Researcher: Which surface does this 69-residue minibinder cover on its target, the lysozyme inhibitor LprI-like N-terminal domain-containing protein of Acinetobacter rudis?

Target sequence: MMKILIQSLSLGSLITVSSLLYAAPVANELSKSFHLCTENANGIIEQAACLSNESDLQENRLKRIYTGLQSKLSSEQKEQLVISQQKWMAAKESDSILETIIYDHSQPENLQMKLNEIKRVKARADQLEQYLTITQ

Starting binder: SKLLEKILKNSPNPSEMEQLYESVLRILKAAADDGDDEDAIAILSLDDEDEIEEVIIKKAQEAYRILYP

Predicted structure:
């Protein structure tokens, strides 16, 4: 069994390359607009404006993907999507409450909490987008 | 404009709110110029300047709540 994995030049190299390609987007970044915004931001006030814009972008993106996914699903599948989304929203709210208790409420940590929320919304949008791609 | 002046006059931090307004406007213009942000393009394409200003003020107020939750 171990020698099969060692002789991966013909098949294992392709599998390893494919696995690396799947693993490469593990650190999926927020929008290009957000990165440009934060690069040019002067202090926490402008950083908050960057976060506010990215929050709207990712929330609107999630909404569009969710609506598109619903339009592709059967009634039974839609029903499970509705339940899944409701439970995800409840978990997101619980995480926000938990972070309000964990963080020290300084302005930098308020920004960090917002960034964490945005990343959770983006991750959900990415997950639903993958489902949408499969159903097309 | 009158709407922006009213919001600034009633803000507890008018200087910071003005900076947020200008930052949001700059962000929207850059995003629309890039062509990848449909939401920014739609906002800046509204016919009514007061309506555009209302959207920017709303976004600036959201950013203010991030700073002061």
């Amino acid at each position: 069994m171990m020698k099969i994995l060692i002789q991966s030049l013909s098949l294992g190299s392709l599998i390893t390359v494919s696995s690396l390609l799947y693993a490469a987007p593990v650190a999926n970044e927020l929008s290009k607009s957000f990165h440009l915004c934060t690069e040019n931001a002067n202090g926490i006030i402008e950083q908050a404006a960057c976060l506010s814009n990215e929050s709207d972008l990712q929330e609107n993106r999630l909404k569009r993907i969710y609506t598109g996914l619903q339009s592709k699903l059967s009634s039974e599948q839609k029903e499970q999507l509705v339940i899944s989304q409701q439970k995800w929203m409840a978990a997101k709210e619980s995480d926000s409450i938990l972070e309000t208790i964990i963080y020290d409420h300084s302005q930098p940590e308020n920004l960090q909490m917002k960034l964490n929320e945005i990343k959770r919304v983006k991750a959900r949008a990415d997950q639903l987008e993958q489902y949408l791609t499969i159903t097309q | 404009s009158k709407l922006l002046e009213k919001i600034l006059k009633n803000s507890p931090n008018p200087s910071e709110m003005e900076q947020l307004y200008e930052s949001v406007l700059r962000i929207l213009k850059a995003a629309a110029d890039d062509g990848d942000d449909e939401d920014a393009i739609a906002i800046l394409s509204l016919d009514d300047e007061d309506e555009i200003e209302e959207v920017i003020i709303k976004k600036a107020q959201e950013a203010y709540r991030i700073l002061y939750p």

Modeller: A largely helical face, where target Ile45, Ala48, Ala49 and Leu51 lie among charged residues such as Glu46, Asp56 and Arg64. The binder meets it mainly with its second and fourth helices. All structures and outcomes here are computed, not measured. Each step makes substitutions in the template, the best binder so far.

Researcher: Does predicted binding drop with Asp34Ala/Ile52Val?

Modeller: No, it holds steady, and the template stays. Binder Asp34 only grazes target Lys32, and Ala34 makes no lasting contact. Neither does binder residue 52, before or after.

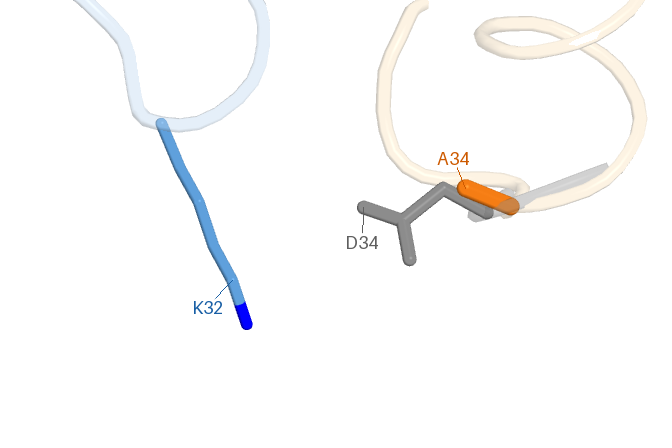
Asp34Ala near target Lys32, with the old side chain gray, the new one orange and target residues blue. Throughout, dashed lines are the polar contacts of just the one model drawn; the text follows the consensus of the predictions, so the two can differ.

Researcher: How would you classify the effect of Ser23Asp/Ala31Leu?

Modeller: Predicted binding is greatly decreased. In the binder's second helix, Asp23 puts a negative charge against target Glu46, which probably repels it. The bulkier Leu31 reaches target Ser33 and Leu36, but binder Ile27 loses target Ala49, Cys50 and Asn53.

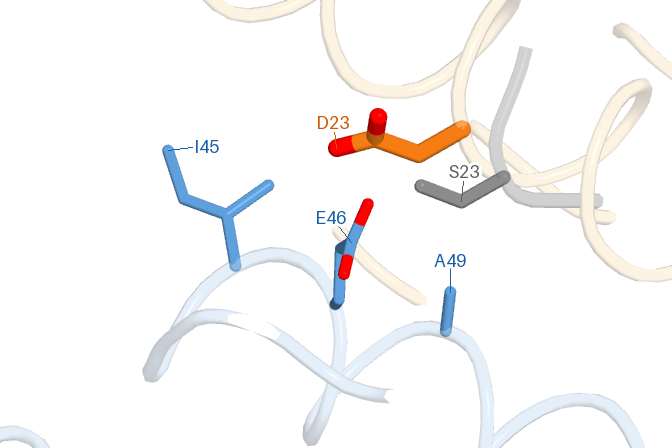
Ser23Asp beside target Ile45, Glu46 and Ala49.

Researcher: Rate Val24Met/Ile66Gln as a modification.

Modeller: Harmful, the predictions say. Binder Met24 settles against target Ala49. In the fourth helix, however, Ile66 rests on target Ala48, Leu51, Ser52, Leu111 and Lys114, while polar Gln66 keeps only Ser52 and Lys114. Losing that hydrophobic packing is the likely cost.

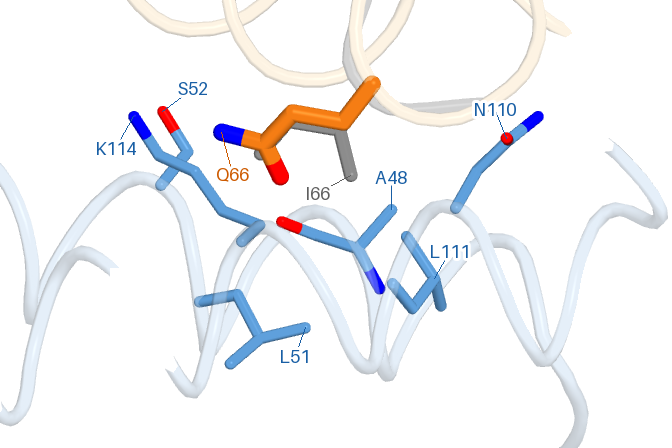
Ile66Gln among target Ala48, Leu51, Ser52, Asn110, Leu111 and Lys114.

Researcher: Does Glu16Gln/Ser23Thr/Arg26Met/Ile66Asp hold onto the target as well as before?

Modeller: No, its modelled hold is far weaker, and it docks differently. Binder Met26 lacks the arginine's salt bridge to target Glu46, and Asp66 leaves the hydrophobic patch to sit near that same acid. Binder Gln16 and Thr23 also change partners, so blame is hard to assign.

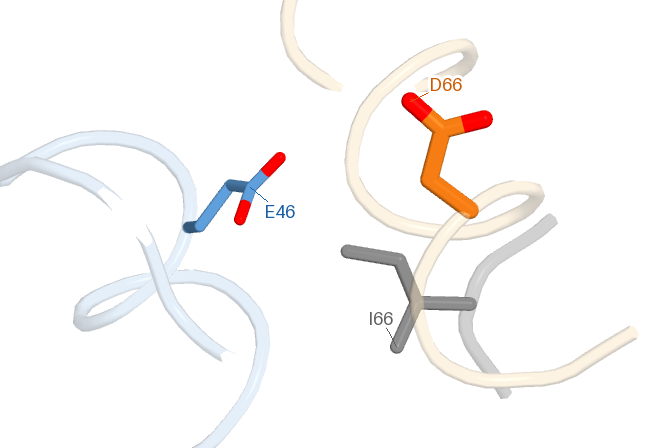
Ile66Asp near target Glu46, with the old binder overlaid on the new pose.

Researcher: Could Ile27Phe/Asp34Ile/Asp37Asn/Ala63Glu give a tighter hold?

Modeller: No, a far looser one is predicted, with no reliable placement. In the template, binder Ile27 fits against target Cys37, Ala49, Cys50 and Asn53, and binder Ala63 against target Ala48. Larger side chains may crowd either spot.

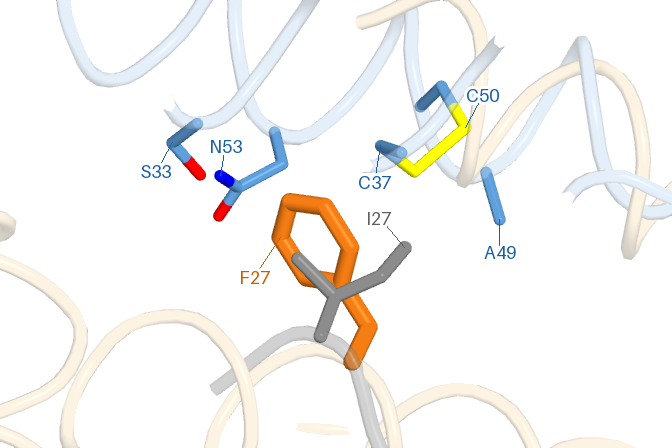
Ile27Phe overlaid on the template's pose, with target Ser33, Cys37, Ala49, Cys50 and Asn53.

Researcher: Does binding fall with Ser23Ala/Asp34Ala/Asp39Glu?

Modeller: No, it is predicted to stay level, so the template stands. Both alanines replace marginal contacts. In the binder's third helix, Glu39 gives up the aspartate's hydrogen bond to target Asn60 and salt bridge to Arg64, suggesting these are dispensable.

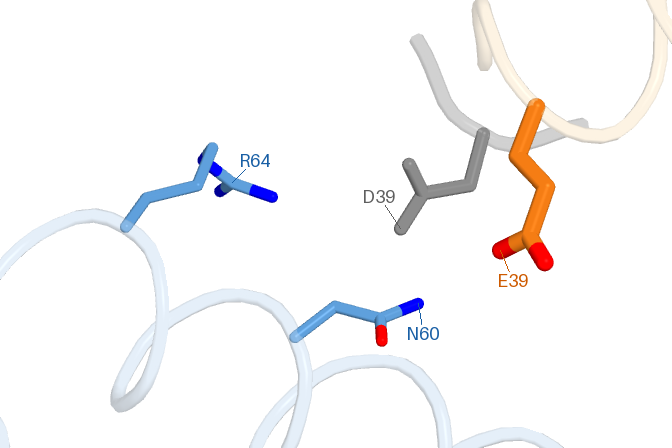
Asp39Glu with target Asn60 and Arg64.

Researcher: Is binding increased, decreased or unchanged by Asp34Val/Tyr68Gln?

Modeller: Increased, as computed, and this becomes the template. Binder Val34 packs against target Lys32, which aspartate only brushes, and nearby binder Asp36 gains hydrogen bonds to target Lys32 and Ser33. Near the binder's tail, Gln68 trades tyrosine's slight contact with target Gln107 for a backbone hydrogen bond to Asn110. These gains seem to outweigh some lost packing at binder Ile66 and Pro69.

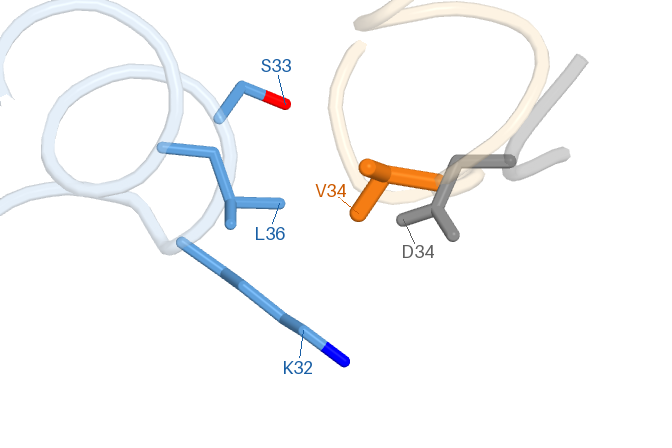
Asp34Val with target Lys32, Ser33 and Leu36.

Researcher: How does Ser23Ala/Glu54Met/Glu62Lys rate?

Modeller: Most likely neutral in the model, and not kept. Reversing the charge at binder position 62 swaps a salt bridge with target Lys114 for one with Asp56, perhaps an even trade. Binder Ala23 still only skims the target, and Met54 stays clear.

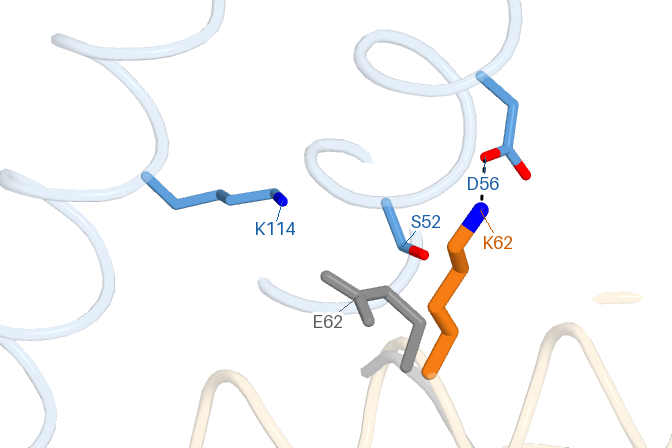
Glu62Lys with target Ser52, Asp56 and Lys114.

Researcher: Does Asp37Phe/Lys59Leu/Gln68His/Pro69Asp keep the template's grip?

Modeller: No, the expected grip is much weaker. Binder Leu59 cannot form lysine's salt bridge to target Asp56. Both it and binder Phe37 lose hydrogen bonds to target Asn53, and His68 loses the one to target Asn110, while Asp69 remains peripheral. Together, those polar losses plausibly explain it.

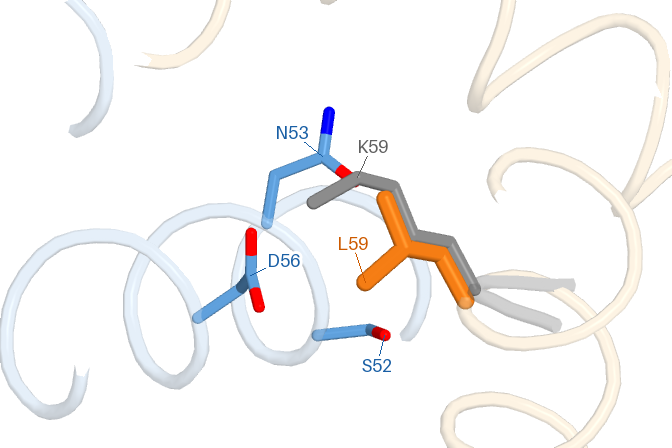
Lys59Leu with target Ser52, Asn53 and Asp56.

Researcher: Might Arg26Tyr/Lys59Ser/Glu62Thr/Ala63Asp tighten the hold?

Modeller: No, it is predicted to be far looser, and the docking is uncertain. The substitutions remove the side chains bridging to target Glu46, Asp56 and Lys114, and put a charge where binder Ala63 meets target Ala48. Any of these could contribute.

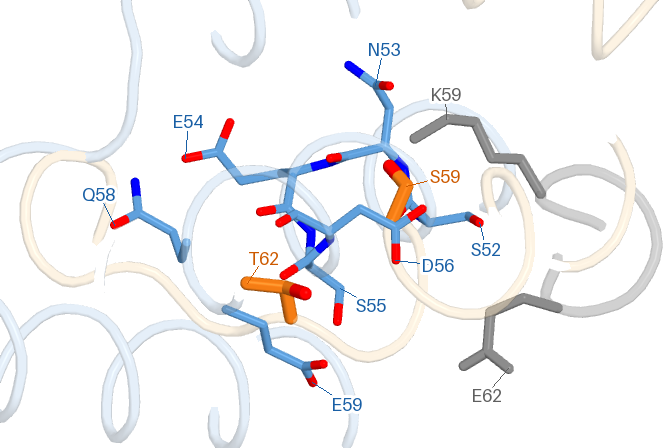
Lys59Ser/Glu62Thr overlaid on the template's pose, along target Ser52 to Asp56, Gln58 and Glu59.

Researcher: Is there a drop in binding with Leu20Lys/Glu38Val/Glu62Ser/Ala63Gln?

Modeller: Yes, a steep predicted drop, without a trustworthy pose. Binder Leu20 and Ala63 cover target Ile45 and Ala48, nonpolar partners that probably suit lysine and glutamine poorly. The acids bridging to target Arg64 and Lys114 also go.

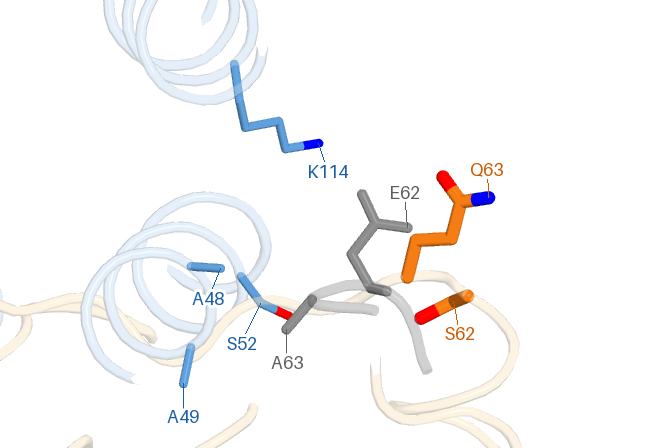
Glu62Ser/Ala63Gln overlaid on the template's pose, with target Ala48, Ala49, Ser52 and Lys114.

Researcher: Classify the effect of Ile27Val/Asp39Glu/Glu62Lys.

Modeller: Predicted binding increases, giving a new template. The smaller binder Val27 keeps target Cys37, Ala49 and Asn53, and Lys62 pairs with target Asp56. Binder Glu39 hydrogen-bonds to target Asn60, but loses Arg64 and approaches the like-charged Asp56. The substitutions at 39 and 62 appear in earlier neutral steps, so valine or the combination may be responsible; the contacts don't settle it.

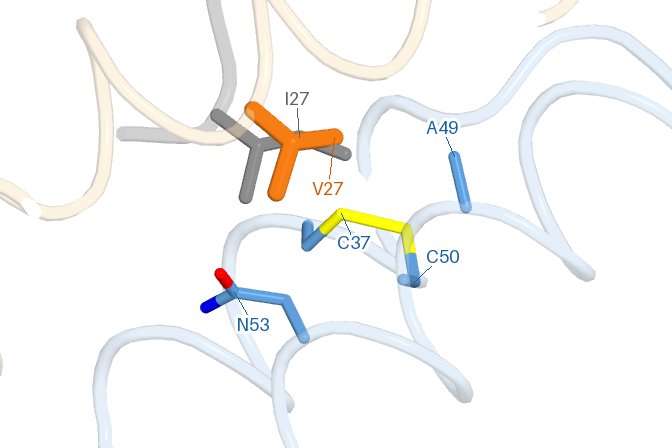
Ile27Val with target Cys37, Ala49, Cys50 and Asn53.

Researcher: What is your rating of Ser23Asp/Ala31Pro?

Modeller: Very harmful, by prediction. Binder Asp23 again presses its charge against target Glu46. Binder Pro31 touches target Leu36 but may distort its own helix, and binder Glu16 and Gln19 come off target Ile45.

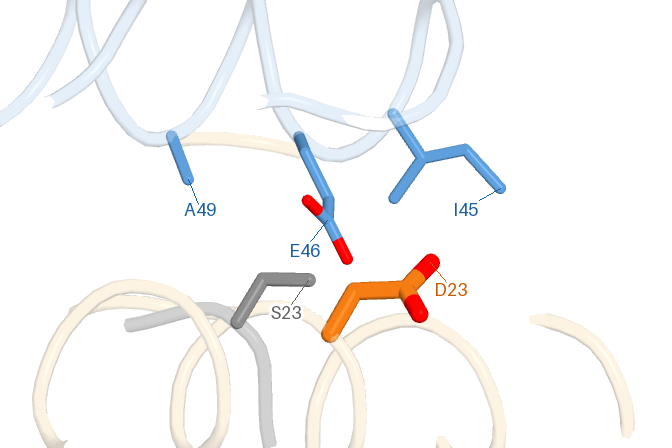
Ser23Asp with target Ile45, Glu46 and Ala49.

Researcher: Does Asn10Glu/Glu16Leu/Ser23Ala/Leu28Val hold on as well as the template?

Modeller: Yes, and even better in the model, so it becomes the template. Binder Leu16 offers target Ile45 a hydrophobic partner in place of an acid, and Ala23 keeps serine's contact with target Glu46. Binder Glu10 makes no lasting contact, and Val28 only grazes target Asn53. Binder Val24, Val27 and Val34 gain packing on target Ala49, Cys50 and Ser33, respectively, suggesting a snugger second helix.

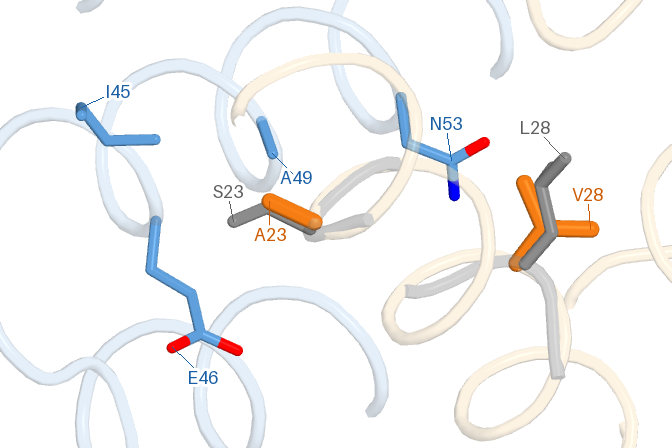
Ser23Ala/Leu28Val with target Ile45, Glu46, Ala49 and Asn53.

Researcher: Could Gln19Trp/Glu38Thr/Lys62Asn strengthen the hold?

Modeller: No, the computed hold stays similar, and the template is unchanged. Binder Trp19 lies on target Ile45 as glutamine does, and position 38 stays marginal. Binder Asn62 loses salt bridges to target Asp56 and Glu59 but also escapes like-charged Lys114, which may compensate.

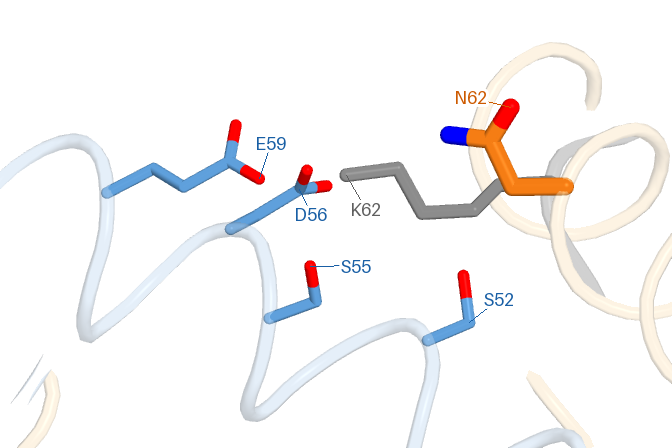
Lys62Asn with target Ser52, Ser55, Asp56 and Glu59.

Researcher: Does binding decline with Leu20Met/Val34Thr/Ala63Lys/Ile66Val?

Modeller: Yes, sharply in the prediction, and no dependable pose emerges. All four binder positions pack against the target in the template. A long, charged Lys63 facing target Ala48 is a likely culprit, though the shorter Val66 could also cover target Leu51 and Leu111 less well.

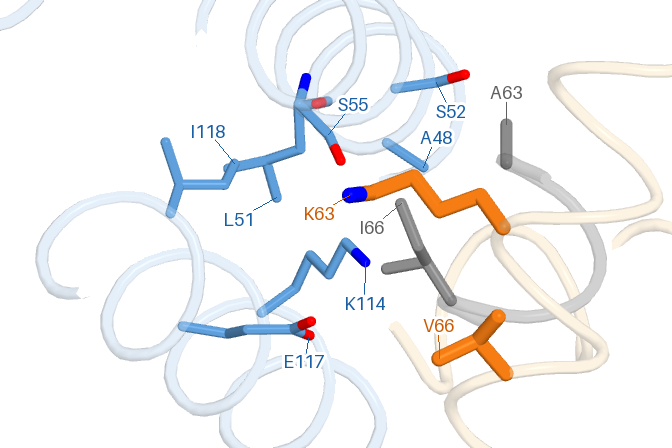
Ile66Val/Ala63Lys overlaid on the template's pose, with target Ala48, Leu51, Ser52, Ser55, Lys114, Glu117 and Ile118.

Researcher: Which design comes out best overall?

Modeller: The one carrying Asn10Glu/Glu16Leu/Ser23Ala/Ile27Val/Leu28Val/Asp34Val/Asp39Glu/Glu62Lys/Tyr68Gln. It is predicted to bind far better than the start, with a confidently modelled interface.

Its sequence: SKLLEKILKESPNPSLMEQLYEAVLRVVKAAADVGDDEEAIAILSLDDEDEIEEVIIKKAQKAYRILQP

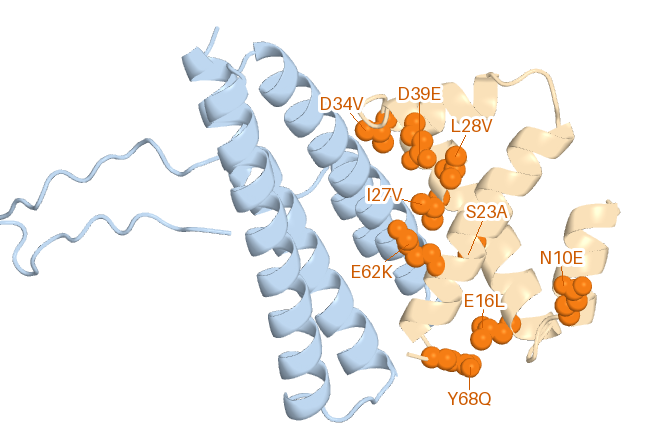
The final complex, with the target pale blue, the binder pale orange and side chains differing from the start as orange spheres.

Researcher: What does this target want from a binder?

Modeller: The predictions favor close nonpolar packing: binder Leu16, Leu20 and Leu67 around target Ile45, Val27 against target Cys37 and Ala49, Val34 on target Lys32, and Ile66 over target Leu51 and Leu111. Small residues suit binder positions 23 and 63, facing target Glu46 and Ala48.

Around that core, they favor binder Arg26 and Lys59 opposite target Glu46 and Asp56, with hydrogen bonds from binder Asp36 and Asp37 to target Ser33 and Asn53. Binder positions 19, 38, 39 and 62 appear more forgiving.

They disfavor an acid at binder position 23, leucine or proline at 31, larger polar residues at 63 and polar ones at 66. Since every step combines substitutions, each of these preferences is an inference.